The starting design is a 116-residue nanobody that sits against a patch of loops and helices on its target, Thioredoxin C-2. All structures and binding effects here are model predictions, and experiments might show something different.

Target sequence: MSATIVNTTDENFQADVLDAETPVLVDFWAGWCAPCKAIAPVLEELSNEYAGKVKIVKVDVTSCEDTAVKYNIRNIPALLMFKDGEVVAQQVGAAPRSKLAAFIDQNI

Starting nanobody: QLQLVESGGGLVQAGGSLRLSCTASGSSGSMGWFRQGPGKEREFVAVITSSGKITYYVDSVKGRFTISRDNAKNTLYLQMNSLKSEDTAVYYCAAGEDFDRPHLYWGKGTRVTVSS

Backbone model:
Amino acid sequence: MSATIVNTTDENFQADVLDAETPVLVDFWAGWCAPCKAIAPVLEELSNEYAGKVKIVKVDVTSCEDTAVKYNIRNIPALLMFKDGEVVAQQVGAAPRSKLAAFIDQNI
Amino acid sequence: QLQLVESGGGLVQAGGSLRLSCTASGSSGSMGWFRQGPGKEREFVAVITSSGKITYYVDSVKGRFTISRDNAKNTLYLQMNSLKSEDTAVYYCAAGEDFDRPHLYWGKGTRVTVSS
């Protein structure tokens, strides 16, 4: 079984994140952000490891300006955990796999 | 074909300030700055989205550099304060809708030298 990381848009954010039935880990990132690219493979591994327990959604802050403004994203990468349409935790900055996994464990 | 012309580079002492400008020949989407130091690859510095509402910076310049734009003049600015010797580089203006490096338009660069 494999999990698919979702690349959302401003238009799809409601359905992809706010209406989701599982907790959603939202990765605010950009293609020009080296630390964002450094954690991307780890997020792919975690999406498979946590399949069925957390959904991973990516928001490209360069093109998804409304969403980035709504959640006051000033620094990337930024990981926000959503439960039932509400932000319950955040992790700003790149981090090792173990810290990212702990962040998920603490908030699902 | 979008053309980008930088200006404002020069020699400045550490702790000093410079303001870079970049004028675009037309509408350009997101705009930003890269820099290439001696013996290094070109690296991201800062970007501002097409609307001007969102900016992002590489960690090494946060709190010291400010990116802004004037869309009426198609002009991008980089205010550089508290300059350090490690900021010495050729600074390149770049522009593109998603600011994706393979699709960026590039200026020819302006040299900034920070002496200690």

Numbering runs sequentially along each chain, without an antibody scheme. The binder's Phe44, Val47, Tyr56 and Phe99 gather around Trp32 in a target loop, and Tyr56 also touches target Val61 and Ile76. On a target helix, Glu65 takes hydrogen bonds from the binder's Thr49 and Ser51, while binder Ile54 rests against target Glu65 and Val69. Binder Lys62 hydrogen-bonds to target Asn75.

Each trial makes substitutions in the best binder so far, called the reference, and is compared with it.

## Trial 1: position 49

Tyrosine in place of Thr49 is predicted to bind worse. The threonine lies against target Glu65 and hydrogen-bonds to it, whereas the variant cannot be placed reliably on the target. The aromatic ring may be too bulky for a spot that suits a short hydroxyl side chain.

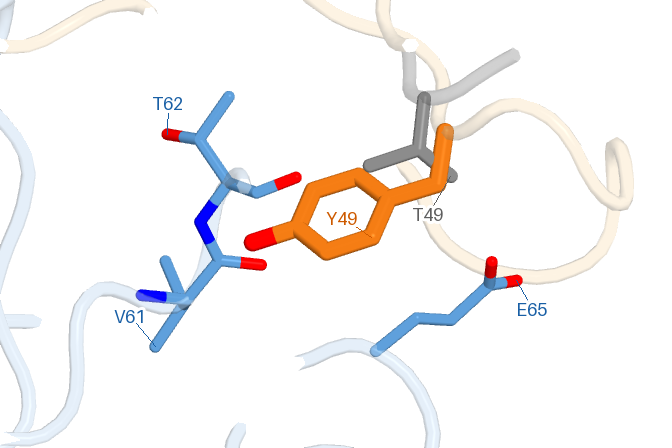
Tyrosine (orange) in place of Thr49 (gray), with target Val61, Thr62 and Glu65 in blue. Only one of the repeated predictions is pictured each time, with dashes for its possible hydrogen bonds; the description keeps to bonds found in a majority of the models.

## Trial 2: position 30

With asparagine in place of Ser30, predicted binding is essentially unchanged. Serine only grazes target Thr62. Asparagine makes fuller contact without evident benefit, so the reference keeps serine.

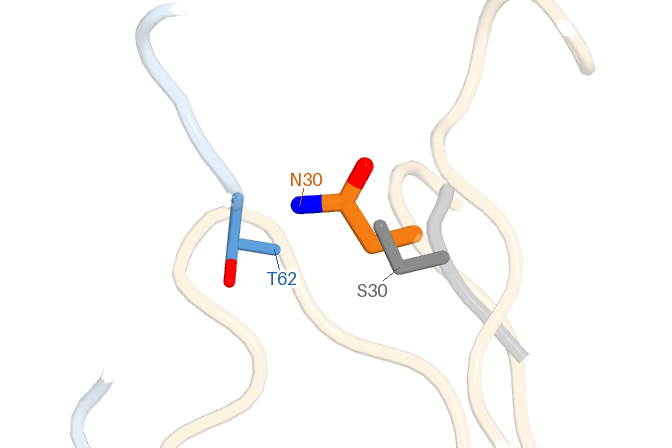
Asparagine in place of Ser30, beside target Thr62.

## Trial 3: position 30

Arginine in place of Ser30 is predicted to be very harmful. Serine's light touch on target Thr62 gives way to an uncertain binding mode. Since asparagine is tolerated, the trouble may be arginine's length or positive charge.

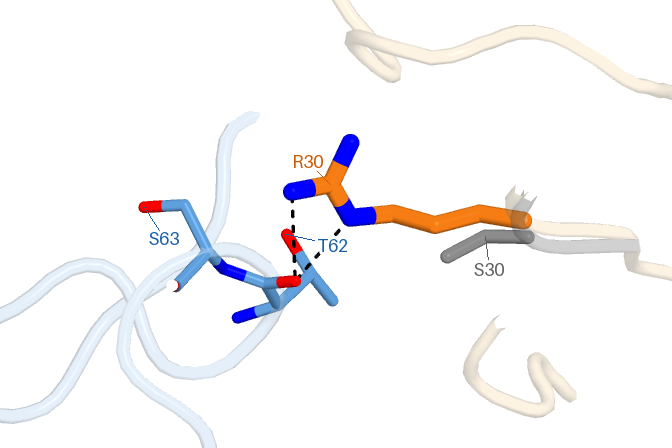
Arginine in place of Ser30, with target Thr62 and Ser63.

## Trial 4: position 47

Lysine in place of Val47 makes a far poorer predicted binder. Valine sits against target Trp32, and the lysine variant finds no dependable fit. Burying a long, charged side chain among the hydrophobic groups around that ring is probably costly.

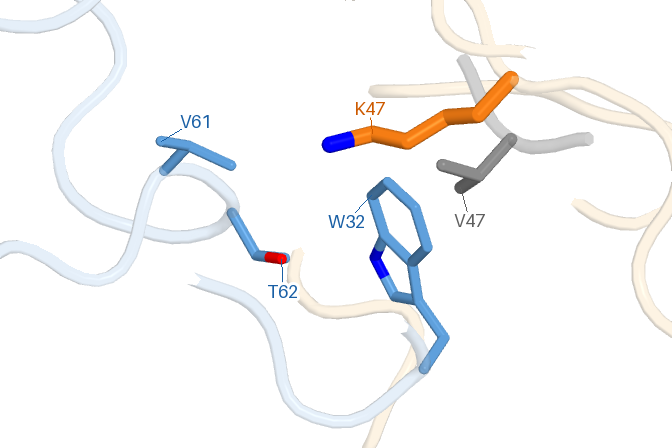
Lysine in place of Val47, with target Trp32, Val61 and Thr62.

## Trial 5: position 101

Isoleucine in place of Arg101 is predicted to bind better. Arginine has no lasting contact with the target, but isoleucine joins the cluster around target Trp32, whose broad ring likely favors a nonpolar neighbor. Elsewhere, binder Tyr56 gains a hydrogen bond to the backbone of target Ile73, and binder Asp98 meets target Ser63. This variant becomes the reference.

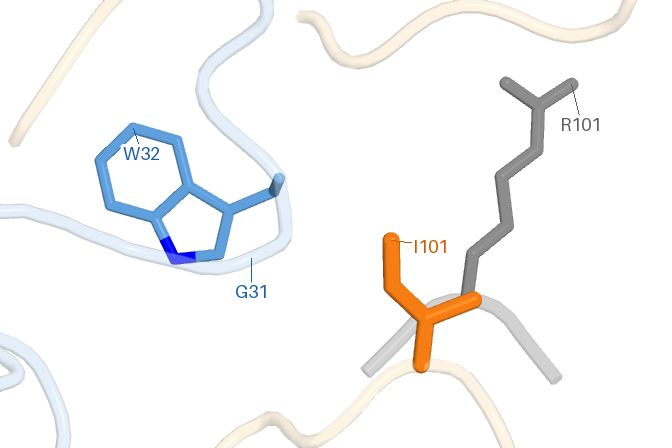
Isoleucine in place of Arg101, with target Gly31 and Trp32.

## Trial 6: positions 30, 54 and 56

This trial combines arginine in place of Ser30, leucine in place of Ile54 and arginine in place of Tyr56. The predicted effect is strongly negative. In the reference, Ile54 touches target Glu65 and Val69, while Tyr56 reaches target Trp32, Val61 and Ile73. The variant's placement is too uncertain to assign contacts. Arginine at position 30 is already damaging alone, so the other substitutions cannot be judged.

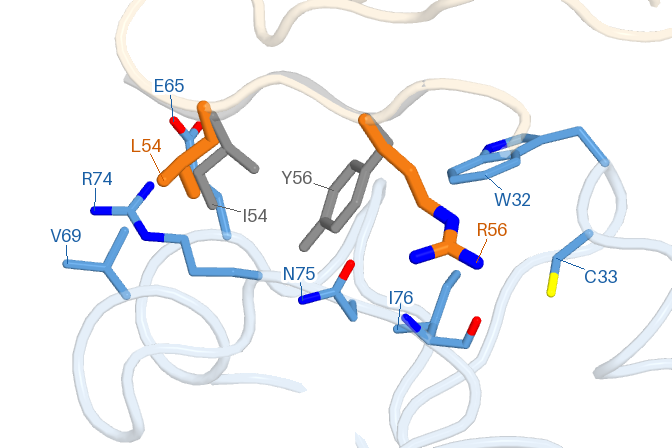
Arginine in place of Tyr56 and leucine in place of Ile54, overlaid on the reference pose, with target residues including Trp32, Glu65 and Val69.

## Trial 7: positions 30, 51 and 56

With threonine in place of Ser30, tyrosine in place of Ser51 and valine in place of Tyr56, predicted binding is reduced. Thr30, like serine, only brushes target Thr62. Tyr51 lies against target Glu65 and Val69, with a backbone hydrogen bond to Glu65 and a hydrogen bond to target Asp66. Val56 touches target Trp32 and Ile76 but lacks tyrosine's contacts with Val61 and Ile73.

The binder also shifts: its Phe44 leaves target Trp32 as its Thr49 arrives there, and its Ile54 trades target Glu65 for Val61. Losing the ring and hydroxyl of Tyr56 may outweigh the gains, though no substitution is isolated here.

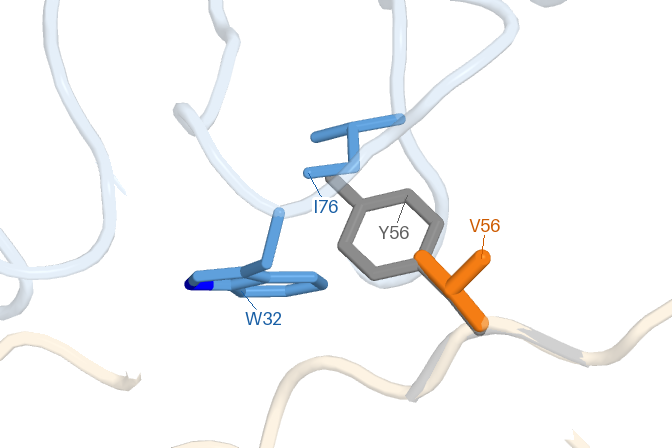
Valine in place of Tyr56, with target Trp32 and Ile76 and the old binder overlaid on the new pose.

## Trial 8: position 53

Serine in place of Lys53 is predicted to be harmful. Lysine hardly reaches target Glu65, while serine hydrogen-bonds to it, so the contacts do not explain the result. An added hydrogen bond is no guarantee of a better design.

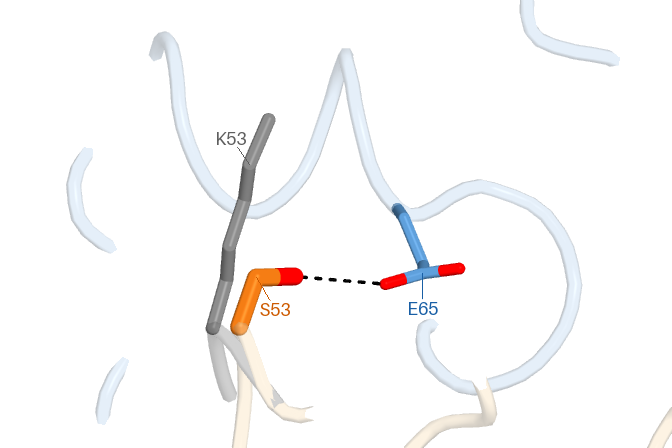
Serine in place of Lys53, beside target Glu65.

## Trial 9: position 99

Isoleucine in place of Phe99 is predicted to bind much worse. Phenylalanine spans target Trp32 and Thr62, and with isoleucine no trustworthy arrangement emerges. Both are hydrophobic, which suggests that the ring's reach and flat shape matter.

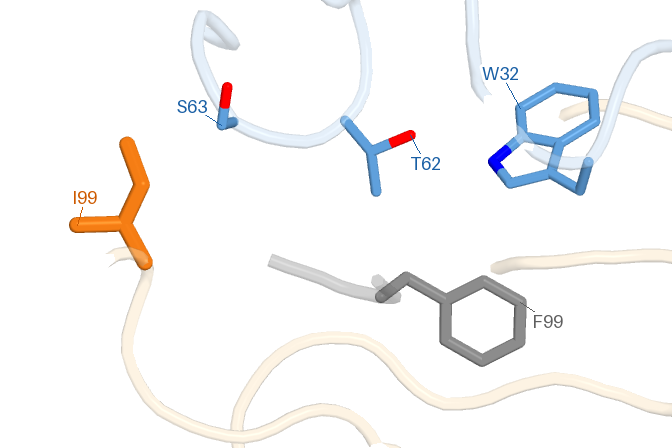
Isoleucine in place of Phe99, overlaid on the reference pose, with target Trp32, Thr62 and Ser63.

## Trial 10: position 98

Histidine in place of Asp98 is predicted to be harmless. It keeps aspartate's contact with target Ser63 and adds a hydrogen bond, which may merely replace one made with water. With no clear gain, the substitution is not carried forward.

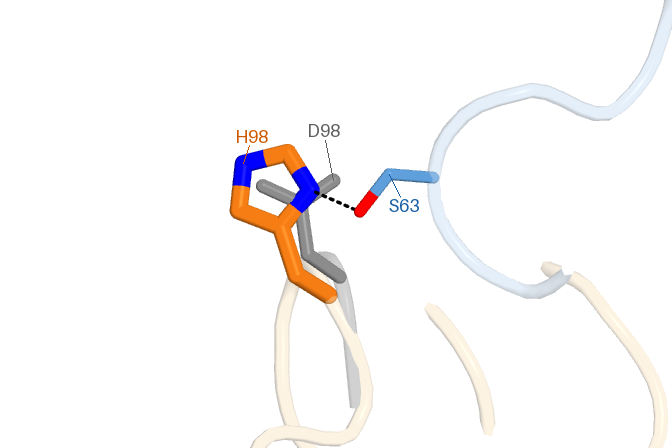
Histidine in place of Asp98, beside target Ser63.

## Trial 11: positions 51, 53 and 98

Arginine in place of Ser51, glycine in place of Lys53 and threonine in place of Asp98 together make a better predicted binder. Where serine offers a hydrogen bond to target Glu65, Arg51 lies along that residue and forms salt bridges with it and target Asp66. Binder Ser50, Arg51 and Gly53 all gain backbone hydrogen bonds to Glu65. Thr98 keeps the contact with target Ser63, and binder Ser30 and Thr49 engage target Thr62.

A positive charge facing the acidic helix is a plausible reason, but the credit belongs to the set. All three substitutions enter the reference.

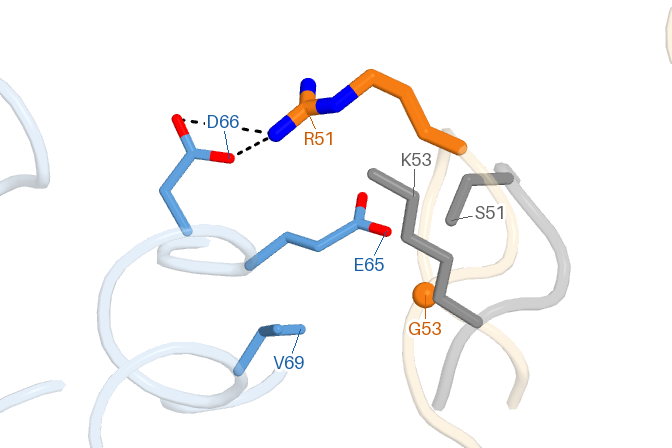
Arginine in place of Ser51 and glycine in place of Lys53, with target Glu65, Asp66 and Val69.

## Trial 12: position 47

Asparagine in place of Val47 leaves predicted binding about the same. Valine's packing against target Trp32 and Thr62 is exchanged for a hydrogen bond to Trp32. Binder Phe99 gains a backbone hydrogen bond to Thr62, but binder Thr49 loses Thr62, Ile101 loses Trp32 and Arg51 loses its salt bridge to target Glu65. The changes appear to cancel, and valine stays.

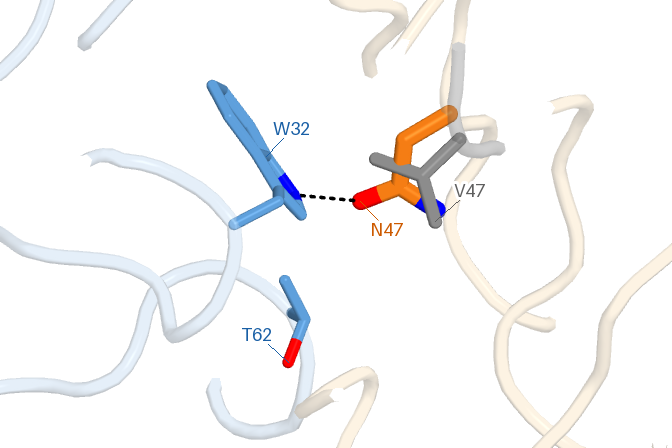
Asparagine in place of Val47, with target Trp32 and Thr62.

## Trial 13: position 52

With methionine in place of Gly52, predicted binding is greatly improved. Methionine keeps glycine's backbone hydrogen bond to target Glu65 and adds a side chain that lies across target Glu65 and Val69. It probably covers nonpolar helix surface that glycine leaves open.

Binder Ile54 returns to those same residues, and binder Arg51 gains a salt bridge to target Asp10 while giving up its packing against Glu65. Binder Ser30 and Ser50 lose their hydrogen bonds to the target. The variant is the new reference.

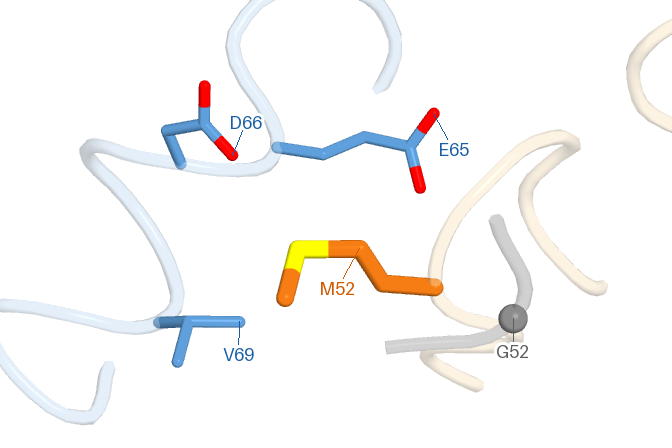
Methionine in place of Gly52, with target Glu65, Asp66 and Val69.

## Trial 14: positions 51, 53 and 101

Threonine in place of Arg51, alanine in place of Gly53 and valine in place of Ile101 are jointly predicted to be very harmful. Thr51 touches and hydrogen-bonds to target Glu65 but cannot replace the salt bridges to target Asp10 and Asp66. Ala53 only skims the helix, and Val101 still meets target Trp32. Binder Met52 also loses its hold on Glu65, and binder Thr49 leaves target Thr62. A looser grip on the helix is a likely cause, though the substitutions cannot be separated.

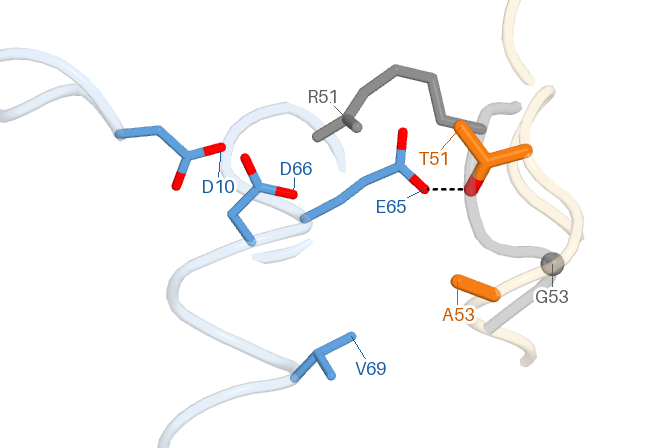
Threonine in place of Arg51 and alanine in place of Gly53, with target Asp10, Glu65, Asp66 and Val69.

## Trial 15: position 101

For methionine in place of Ile101, the predicted effect is roughly neutral. Methionine keeps the contact with target Trp32 and extends to target Gly31, while binder Tyr56 loses its hydrogen bond to target Ile73. Either hydrophobic side chain seems to serve, and the reference retains isoleucine.

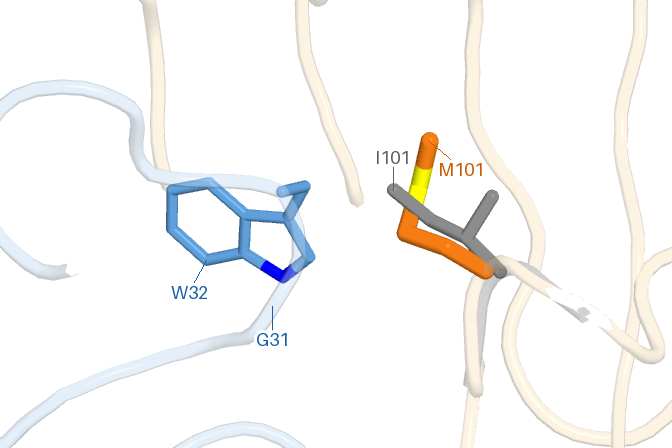
Methionine in place of Ile101, with target Gly31 and Trp32.

## Trial 16: position 99

Valine in place of Phe99 sharply reduces predicted binding. Valine touches target Ser63 instead of Trp32 and Thr62. Binder Tyr56 also loses its bond to target Ile73, and binder Thr98 parts from Ser63. As with isoleucine, a branched aliphatic side chain seems unable to stand in for the ring.

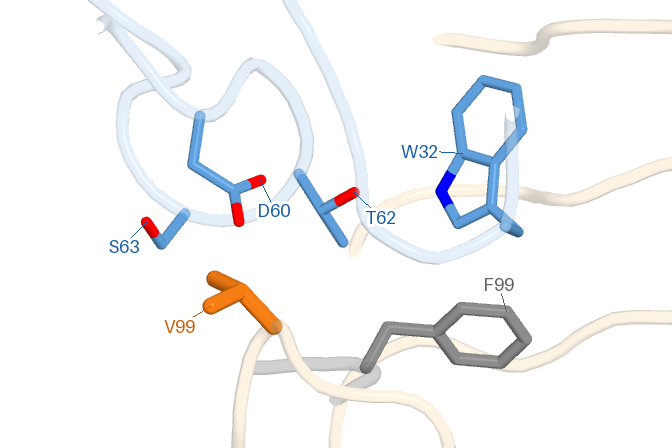
Valine in place of Phe99, with target Trp32, Asp60, Thr62 and Ser63.

## Trial 17: positions 49, 56 and 98

A variant with valine in place of Thr49, histidine in place of Tyr56 and serine in place of Thr98 is predicted to bind far worse. Its position on the target is unresolved, so only the old contacts offer clues. Valine lacks the hydroxyl that Thr49 offers target Glu65. Histidine may be too short to span target Trp32, Val61, Ile73 and Arg74 as tyrosine does, and serine has less surface for target Ser63. Any of these could contribute.

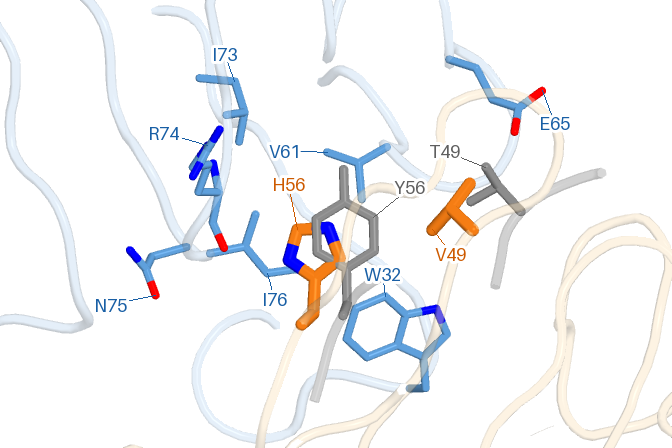
Histidine in place of Tyr56 and valine in place of Thr49, with target residues including Trp32, Val61, Glu65 and Ile73.

## The final design and what the target wants

The best design is the reference from trial 13, which is predicted to bind far better than the start. It carries arginine in place of Ser51, methionine in place of Gly52, glycine in place of Lys53, threonine in place of Asp98 and isoleucine in place of Arg101, and its interface is modelled with confidence.

Final nanobody: QLQLVESGGGLVQAGGSLRLSCTASGSSGSMGWFRQGPGKEREFVAVITSRMGITYYVDSVKGRFTISRDNAKNTLYLQMNSLKSEDTAVYYCAAGETFDIPHLYWGKGTRVTVSS

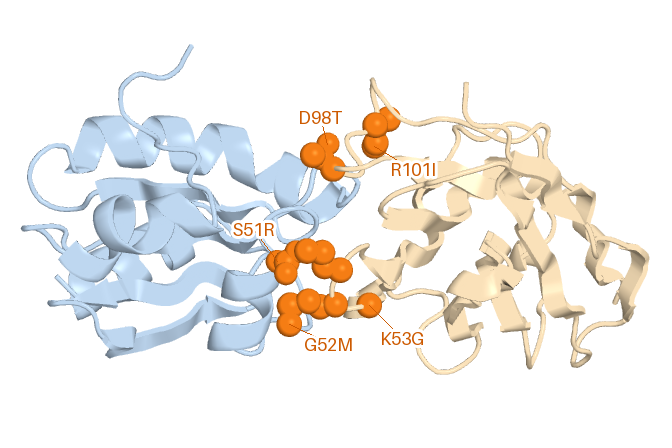
The final complex, with the target pale blue, the binder pale orange and side chains that differ from the start as orange spheres.

The predictions favor a largely hydrophobic cradle for target Trp32, built from binder Phe44, Val47, Tyr56, an aromatic ring at 99 and isoleucine or methionine at 101. Against the target's acidic patch, they favor a small hydroxyl side chain at binder position 49 for Glu65, methionine at 52 to cover Glu65 and Val69, and arginine at 51 to pair with Asp10 and Asp66. The support for Arg51, Gly53 and Tyr56 comes only from combined substitutions.

Binder positions 30 and 47 tolerate asparagine, and 98 accepts several polar side chains. The predictions argue against long, positively charged side chains at 30, 47 and 101, tyrosine at 49, serine at 53 and branched aliphatic residues at 99. Overall, they reward well-fitted nonpolar contact more consistently than an extra hydrogen bond.